Engineer: What surface does this antibody Fv cover on the entry exclusion protein of Kerstersia gyiorum?

Analyst: A mostly helical patch with a short loop, where exposed hydrophobic side chains lie among polar and charged ones. The structures are models, and every verdict on binding is a prediction from a computed interface score.

Engineer: The target sequence is: MKFKIIAGVFTVAALAGCGESKDVDWWYSHDEERAAKLEECFGDKTGKLMASEDCQNADSANTKKVIDGWKK

The starting Fv is: VH: EVQLVESGGGLVQPGGSLRLSCAASGFSLKYNLLHWVRQAPGQGLEWVAYIFGETGMTSYADSVKGRFTISADTSKNTAYLQMNSLRAEDTAVYYCARVTFLYIGGGYTELIYYWGQGTLVTVSS VL: DIQMTQSPSSLSASVGDRVTITCRASQSIRAKAAWYQQKPGKAPKLLIYSENKLASGVPSRFSGSRSGTDFTLTISSLQPEDFATYYCQQSPPGDPSLTFGQGTKVEIK

Computed backbone of the complex, before any changes:
């Protein structure tokens, strides 16, 4: 995980970059960010963005959020 | 890069059993709803069952209740459909599919963005 | 309990024709539907979600609309690759089970 180029911030952090993918738990707890991300993912006409780690994790978190909301 | 691959279809006699597998890659089955959807020759699509990987929550179509069991092994990222007491009307191509929930206008909709290629089950003497 | 009644069950059309397929939901509870295209020997492919939004890679000749509980898929100018079977789909409220229409086979005239 060392391919991100981040202008203007240069620590020797080539192994971890700003804007790294967020995990399912993060997306689960951030409703507005999750909704905005999924609009971007599904709005991409190429279909390539949907396969990204952030889109897959946000989609997974959204599914978990929906299912958890049915447990009442 | 996201893939669902079914396997385990074949020819079986009425009353027999068969186990289908659905191997997932490019996402974690743990946090997803995995469905089986079948299609008899020349017929439409029929939902069979779903499982949610994290909790094991399941549901079945009335046509298969008591005969089919869906399960998941999240450590192998694989779902299974155990089919018992098979009947001729169970002859179909079986697809695994992943449901996505999309929020639009204050609600969500269910859609199937990812499908497997299908595996054929033939129940015949 | 949602039922999806799709019409027609089949139609014959020529390249360039405008084709319209209707799916009627038995209840007005769900105002959103998805549409799928299926070619022989292949898995279904998502065309339209949320009644009128195109999935990625779907040509702009496909469109979806809704009036009440009637959902419509339109192909504005039929192409040779559009000869296929089309399905509509919904889920019950609070239940991720799937309900499909019976399908519409679009054949070459």
């Amino acid at each position: 995980m060392k391919f991100k180029i981040i202008a203007g911030v240069f620590t020797v952090a080539a192994l971890a970059g700003c804007g790294e993918s967020k995990d399912v738990d993060w997306w689960y707890s951030h409703d507005e960010e999750r909704a905005a991300k999924l609009e971007e993912c599904f709005g991409d006409k190429t279909g390539k963005l949907m396969a990204s780690e952030d889109c897959q994790n946000a989609d997974s978190a959204n599914t978990k959020k929906v299912i958890d909301g049915w447990k009442k | 890069e996201v893939q669902l691959v079914e396997s385990g279809g074949g020819l079986v006699q009425p009353g027999g059993s068969l186990r289908l597998s659905c191997a997932a890659s490019g996402f974690s089955l743990k946090y997803n709803l995995l469905h089986w959807v079948r299609q008899a020759p020349g017929q439409g699509l029929e939902w069979v069952a779903y499982i949610f990987g994290e909790t094991g929550m399941t549901s079945y179509a009335d046509s298969v209740k008591g005969r089919f069991t869906i399960s998941a092994d999240t450590s192998k990222n694989t779902a299974y459909l155990q089919m018992n007491s098979l009947r001729a009307e169970d002859t179909a191509v079986y697809y695994c599919a992943r449901v996505t929930f999309l929020y639009i206008g204050g609600g969500y909709t269910e859609l199937i963005y990812y499908w497997g290629q299908g595996t054929l089950v033939t129940v015949s003497s | 309990d949602i039922q999806m009644t799709q019409s027609p069950s089949s139609l014959s059309a020529s390249v360039g024709d405008r084709v319209t397929i209707t799916c009627r939901a038995s209840q007005s509870i769900r105002a959103k539907a998805a549409w799928y295209q299926q070619k022989p020997g292949k898995a279904p492919k998502l065309l339209i979600y949320s009644e009128n939004k195109l999935a990625s890679g779907v040509p702009s000749r496909f469109s979806g609309s809704r009036s009440g509980t009637d959902f419509t898929l339109t192909i504005s100018s039929l192409q040779p690759e559009d000869f296929a079977t089309y399905y509509c789909q919904q889920s019950p409220p609070g239940d991720p089970s799937l309900t499909f229409g019976q399908g519409t086979k679009v054949e070459i005239k």

Analyst: Numbering runs sequentially along each chain. H: and L: mark the binder's heavy and light chains, and residues without a prefix belong to the target. Each design is compared with the current lead, initially the starting Fv.

Engineer: What happens with methionine in place of H:Phe27 and isoleucine in place of H:Leu102?

Analyst: Predicted affinity is about the same, so the lead stays. Either residue at H:27 only grazes Gln56. In CDR-H3, isoleucine rests against Phe42 as leucine does, a similarly sized hydrocarbon doing the same job.

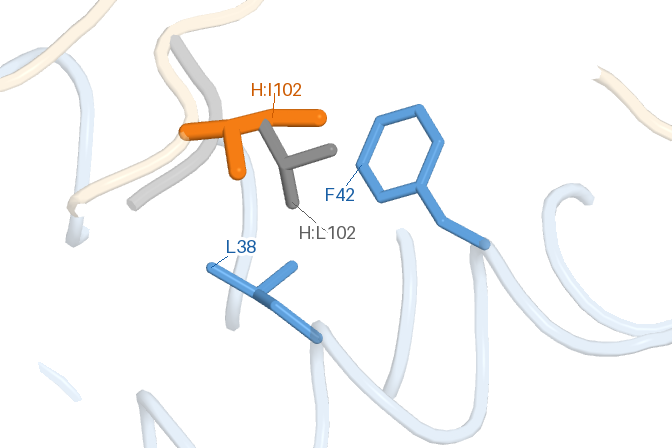
Isoleucine in place of H:Leu102 near Leu38 and Phe42, with the old side chain gray, the new one orange and the target's residues blue. The close-ups each come from a single predicted structure, whose polar contacts are dashed; the text goes by what most predictions agree on, which may be fewer bonds.

Engineer: And serine in place of H:Asn32, with threonine in place of H:Arg98?

Analyst: The score hardly moves, and neither is kept. H:Asn32 hydrogen-bonds to Ser60, while H:Arg98 hydrogen-bonds to Gln56 and forms a salt bridge with Asp59. The replacements lose all of these. Such bonds may bring little net gain, since water can also satisfy polar groups.

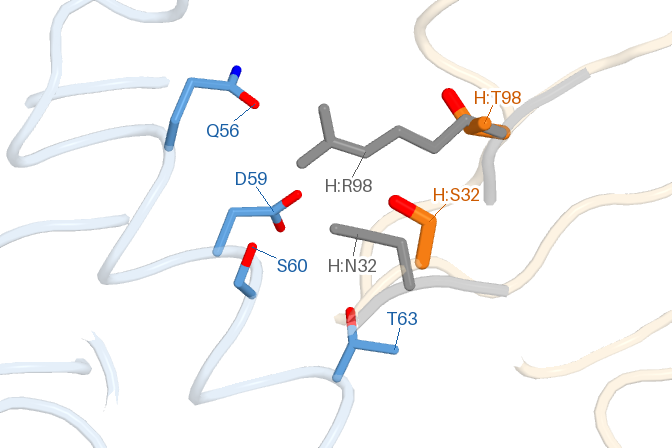
Threonine in place of H:Arg98 and serine in place of H:Asn32, with Gln56, Asp59, Ser60 and Thr63.

Engineer: What about threonine in place of H:Glu54 and glutamate in place of L:Tyr49?

Analyst: Predicted binding is essentially unchanged, as is the lead. Threonine gives up CDR-H2's salt bridge to Lys64 but also removes a negative charge near Asp68, so the effects may cancel. Framework position L:49 loses only a faint contact with Phe42.

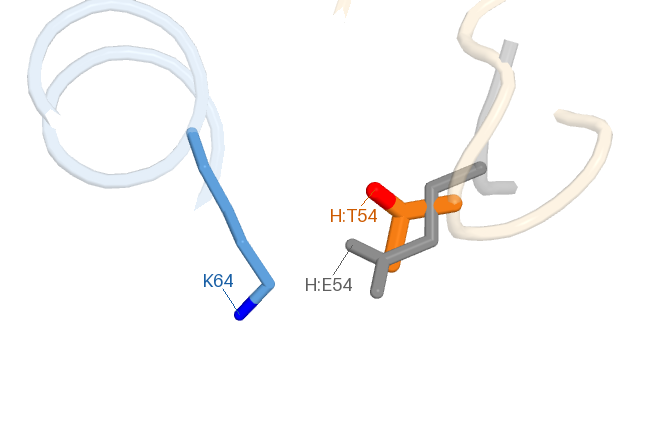
Threonine in place of H:Glu54, beside Lys64.

Engineer: How does serine in place of H:Tyr31 fare with methionine in place of H:Phe52?

Analyst: That design is predicted to bind worse and is dropped. The tyrosine in CDR-H1 lies across Val24, Ser60 and Lys64, a span serine cannot cover. Methionine keeps Ile67 and reaches Trp70, but loses the phenylalanine's contacts with Thr63 and Lys64. Losing either broad ring could be responsible.

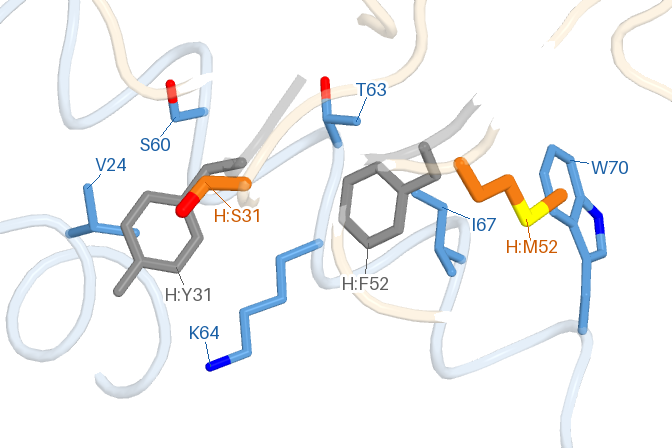
Serine in place of H:Tyr31 and methionine in place of H:Phe52, with Val24, Ser60, Thr63, Lys64, Ile67 and Trp70.

Engineer: Suppose we have tyrosine in place of H:Met57 and valine in place of L:Pro96?

Analyst: The pair is predicted to destabilize the complex, so the lead holds. Tyrosine loses methionine's contact with Ile67. In CDR-L3, valine meets Ile67 where proline meets Trp70, and H:Phe101 also loses Trp70. Poorer coverage of that large hydrophobic ring is a plausible cause.

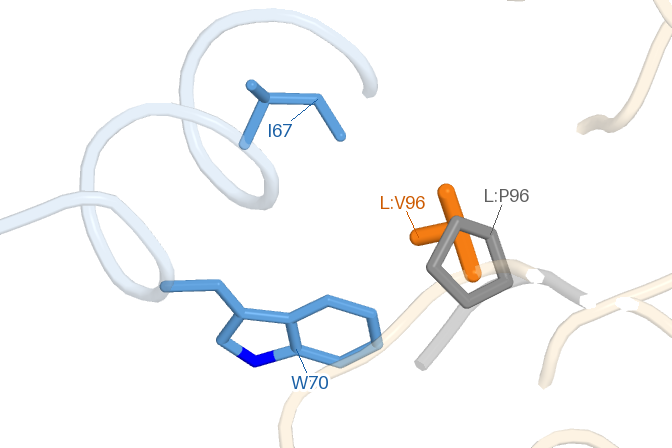
Valine in place of L:Pro96, with Ile67 and Trp70.

Engineer: What comes of leucine in place of H:Asn32 and tryptophan in place of H:Tyr103?

Analyst: They score level with the current lead, which remains. Leucine cannot hydrogen-bond to Ser60, again suggesting that bond is dispensable. H:Tyr103 only brushes Asn62 and Val66, and the larger tryptophan finds no lasting contact.

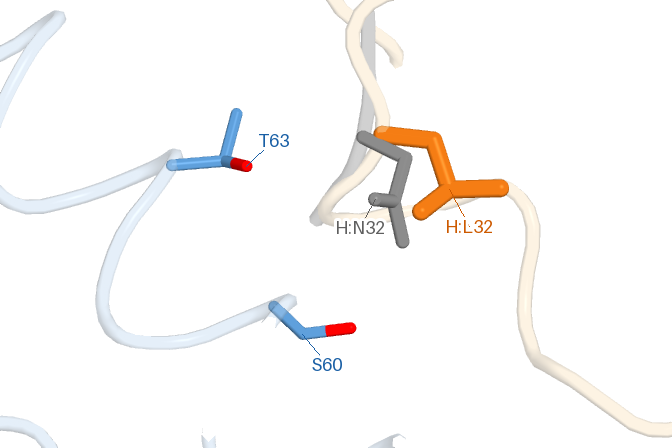
Leucine in place of H:Asn32, near Ser60 and Thr63.

Engineer: And aspartate in place of H:Tyr31, with threonine in place of H:Arg98?

Analyst: This design is far inferior by the score and is discarded. It has no reliable modelled pose, so its contacts are unknown. The same H:98 mutation is tolerated alongside serine at H:32, which casts suspicion on replacing the tyrosine, though the two losses may compound.

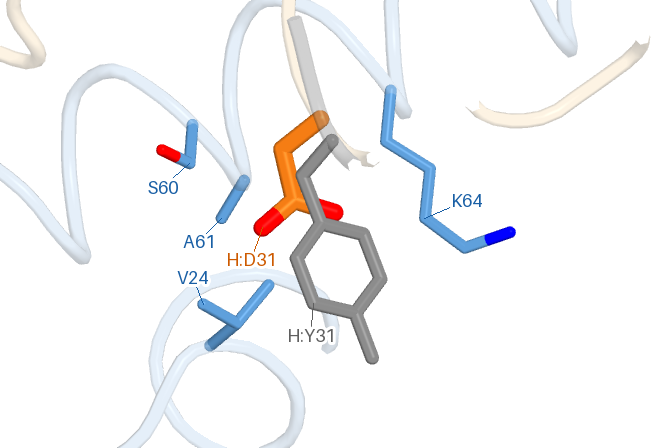
Aspartate in place of H:Tyr31, laid onto the earlier design's pose, with Val24, Ser60, Ala61 and Lys64.

Engineer: How about asparagine in place of H:Thr100 and methionine in place of L:Pro96?

Analyst: Predicted affinity is lower, so neither carries forward. Asparagine preserves the contact with Phe42 and the hydrogen bond to Asp59. Methionine touches both Ile67 and Trp70, but H:Leu33 loses Ile67 and H:Phe101 loses Trp70. That last loss accompanies both proline replacements, hinting that the compact ring lets its neighbours settle.

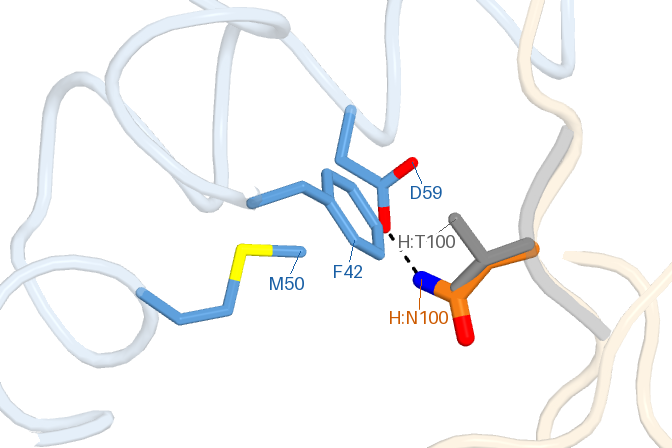
Asparagine in place of H:Thr100, with Phe42, Met50 and Asp59.

Engineer: What do aspartate in place of H:Phe27 and methionine in place of H:Leu33 do?

Analyst: Together they are predicted to diminish binding, and the lead stands. H:27 still just skims Gln56. Branched leucine touches both Thr63 and Ile67, whereas methionine keeps only Ile67. L:Tyr49 gains contact with Phe42, apparently too little to compensate.

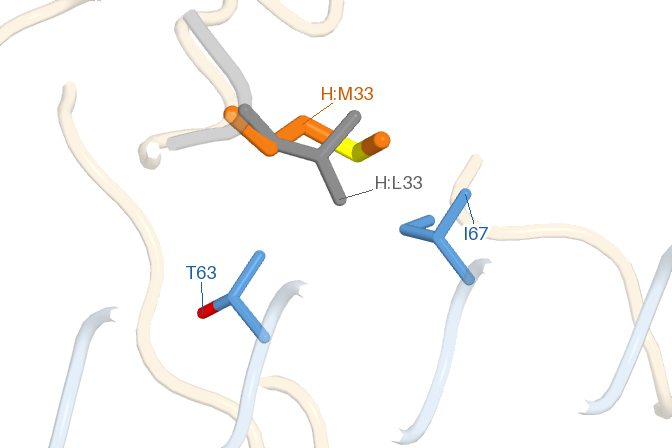
Methionine in place of H:Leu33, with Thr63 and Ile67.

Engineer: What about glutamine in place of H:Phe101 and methionine in place of L:Asp95?

Analyst: The design is inferior by the score and is set aside. Phenylalanine nestles against Thr63, Val66 and Trp70. Glutamine keeps the backbone hydrogen bond to Asn62 and adds a bond to Thr63, but loses that packing, while H:Tyr108 loses Val66. L:95 stays marginal to Trp70. A polar amide seems a poor substitute on this largely hydrophobic patch.

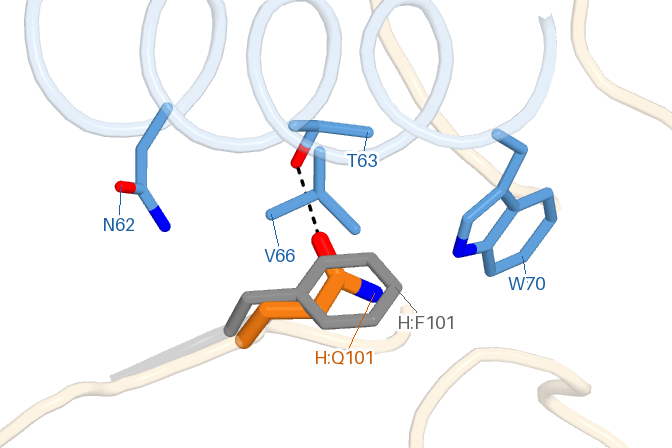
Glutamine in place of H:Phe101, with Asn62, Thr63, Val66 and Trp70.

Engineer: And phenylalanine in place of H:Leu102, with serine in place of L:Lys32?

Analyst: This design is predicted to bind better and becomes the current lead, with both mutations. Phenylalanine keeps the contact with Phe42, plausibly offering it a broader face than leucine or isoleucine. L:Tyr49 also settles against Phe42, and H:Val2 reaches Ala51. Neither residue at L:32 holds a contact with the target, though an indirect contribution remains possible.

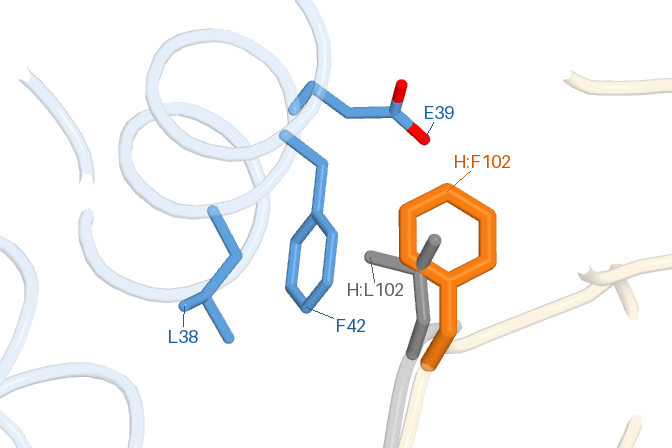
Phenylalanine in place of H:Leu102, with Leu38, Glu39 and Phe42.

Engineer: What follows from lysine in place of H:Asn32 and aspartate in place of H:Glu54?

Analyst: Predicted affinity holds steady, and neither is adopted. Lysine bonds to Gln56 and Ser60 and forms a salt bridge with Asp59, while H:Tyr114 loses its bond to Gln56. Aspartate retains the Lys64 salt bridge. Adding polar links here seems to matter as little as removing them.

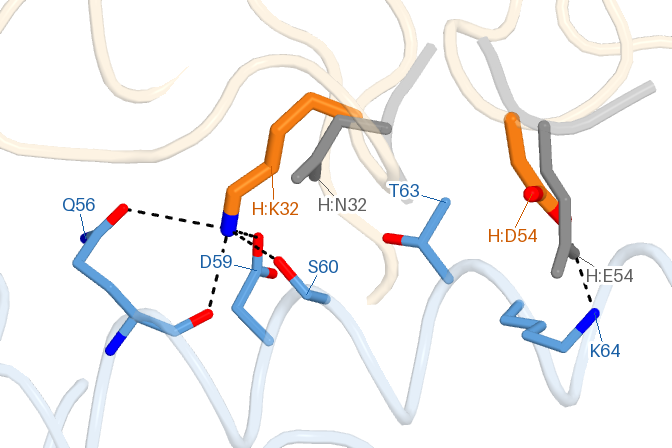
Lysine in place of H:Asn32 and aspartate in place of H:Glu54, with Gln56, Asp59, Ser60, Thr63 and Lys64.

Engineer: How do valine in place of H:Leu111 and glutamine in place of H:Tyr113 compare?

Analyst: They roughly tie with the lead by the score and do not displace it. The shorter valine loses Phe42, and glutamine keeps Phe42 but loses Met50. With H:Phe102 still present, these CDR-H3 contacts may be partly redundant.

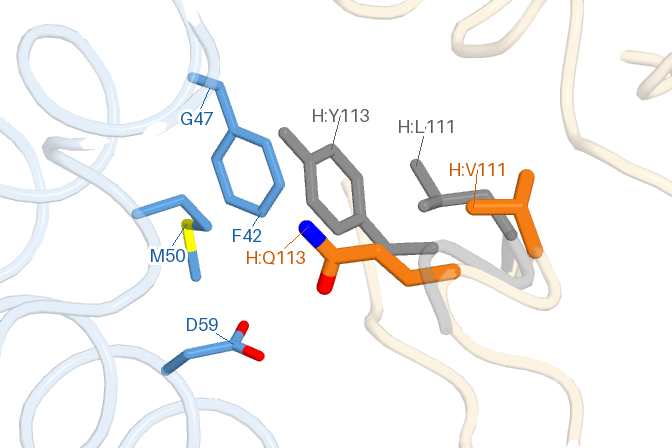
Glutamine in place of H:Tyr113 and valine in place of H:Leu111, with Phe42, Gly47, Met50 and Asp59.

Engineer: What about proline in place of H:Thr100 and glycine in place of H:Tyr108?

Analyst: Predicted affinity is much lower, and both are dropped. Proline still touches Phe42 but cannot donate the hydrogen bond to Asp59. Glycine removes the ring that rests on Val66, and H:Leu111 loses Phe42. Proline restricts a backbone and glycine loosens it, so either might also reshape CDR-H3.

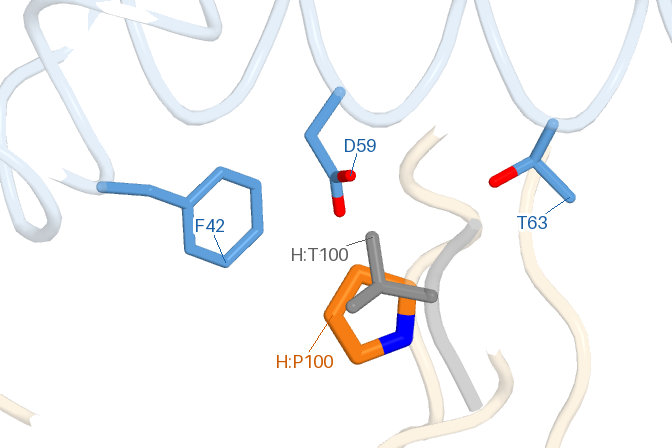
Proline in place of H:Thr100, with Phe42, Asp59 and Thr63.

Engineer: And aspartate in place of both H:Tyr31 and H:Glu54?

Analyst: That is predicted to destabilize the complex, leaving the lead as it is. H:Asp31 touches Val24 and takes over the salt bridge to Lys64, but loses Ser60, while H:Asp54 scarcely reaches Lys64. Since aspartate at H:54 is tolerated in another pairing, the missing tyrosine is the likelier cause, though the two acids may also compete.

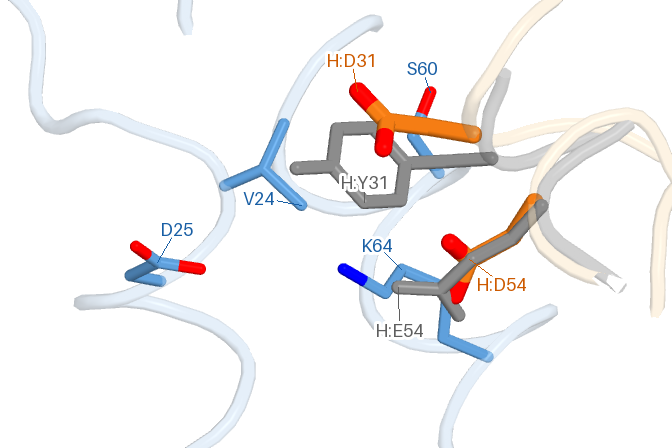
Aspartate in place of H:Tyr31 and H:Glu54, with Val24, Asp25, Ser60 and Lys64.

Engineer: What happens with serine in place of H:Gly26 and methionine in place of H:Leu33?

Analyst: The design is predicted to bind worse and is not kept. H:26 remains at the fringe of Gln56. Methionine again holds Ile67 and loses Thr63, although H:Phe52 picks up Thr63 and H:Met57 gains Trp70. The same decline with different partners suggests that leucine's shape suits this spot.

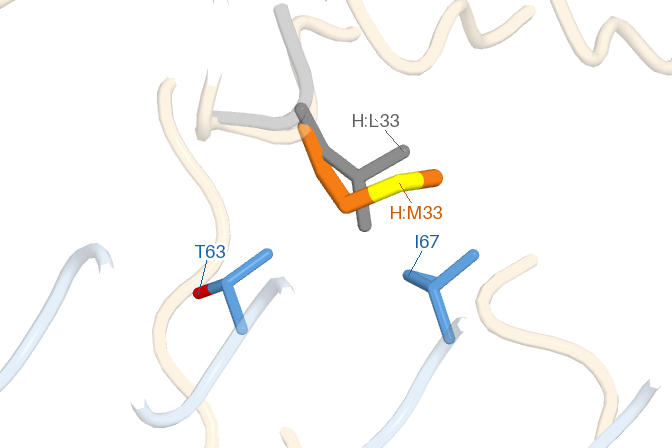
Methionine in place of H:Leu33, beside Thr63 and Ile67.

Engineer: How about lysine in place of H:Arg98 and serine in place of H:Tyr113?

Analyst: There is no clear change by the score, so the lead stays. Lysine keeps the Asp59 salt bridge, but both it and H:Tyr114 lack the bonds to Gln56. Serine gives up Phe42 and Met50. Both positions again appear forgiving.

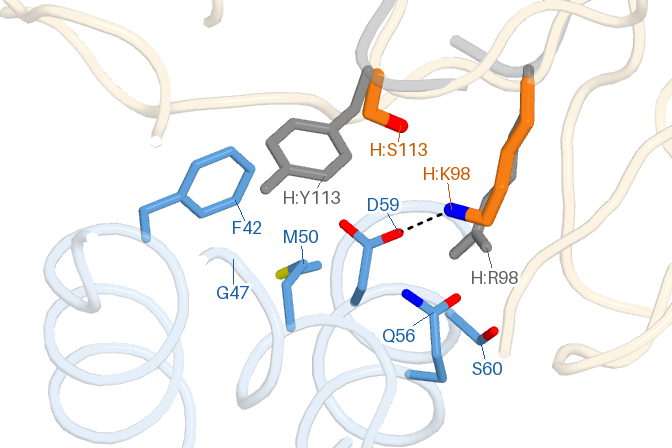
Lysine in place of H:Arg98 and serine in place of H:Tyr113, with Phe42, Gly47, Met50, Gln56, Asp59 and Ser60.

Engineer: And tyrosine in place of H:Phe52, with serine in place of H:Thr100?

Analyst: The pair is predicted to boost binding, and this design becomes the current lead. Tyrosine keeps an aromatic ring against Ile67 and touches Thr63 rather than Lys64. Serine retains the Phe42 contact and the Asp59 hydrogen bond with one less methyl group. These modest shifts do not clearly explain the gain or show which mutation provides it.

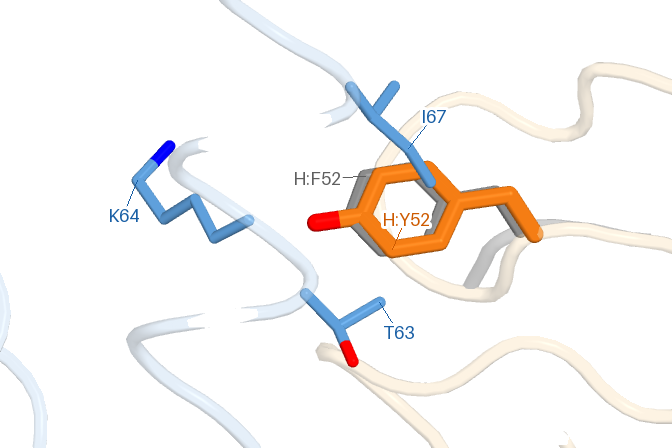
Tyrosine in place of H:Phe52, with Thr63, Lys64 and Ile67.

Engineer: Which design is best overall?

Analyst: That one, which is far superior to the start by the score and has a confidently modelled interface. It carries H:Tyr52, H:Ser100, H:Phe102 and L:Ser32. In its model, H:Phe102 touches Glu39 as well as Phe42, and L:Lys53 forms a salt bridge with Glu39.

Its sequence is: VH: EVQLVESGGGLVQPGGSLRLSCAASGFSLKYNLLHWVRQAPGQGLEWVAYIYGETGMTSYADSVKGRFTISADTSKNTAYLQMNSLRAEDTAVYYCARVSFFYIGGGYTELIYYWGQGTLVTVSS VL: DIQMTQSPSSLSASVGDRVTITCRASQSIRASAAWYQQKPGKAPKLLIYSENKLASGVPSRFSGSRSGTDFTLTISSLQPEDFATYYCQQSPPGDPSLTFGQGTKVEIK

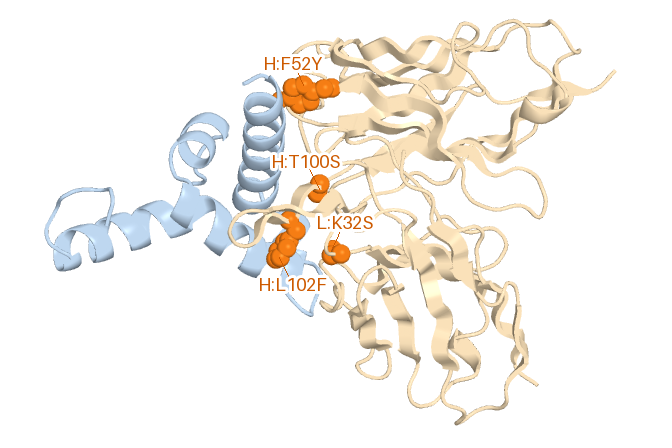
The whole final complex, with the target pale blue, the binder pale orange and side chains that differ from the start as orange spheres.

Engineer: So what does this target want from a binder?

Analyst: The predictions favor close hydrophobic and aromatic coverage, though paired mutations make each position's role an inference. Around Thr63, Val66, Ile67 and Trp70, they favor phenylalanine at H:101, branched leucine at H:33, tyrosine at H:52 and H:108, methionine at H:57 and compact proline at L:96. They also favor tyrosine at H:31 across Val24, Ser60 and Lys64, an aromatic ring at H:102 against Phe42, and a small hydroxyl side chain at H:100 bonding to Asp59.

H:32, H:54, H:98, H:111 and H:113 look more tolerant, and extra polar links around Gln56 and Asp59 bring no predicted gain. The predictions argue against trading the rings at H:31, H:101 or H:108 for small or polar residues, putting methionine at H:33 or proline at H:100, and disturbing the packing around Trp70.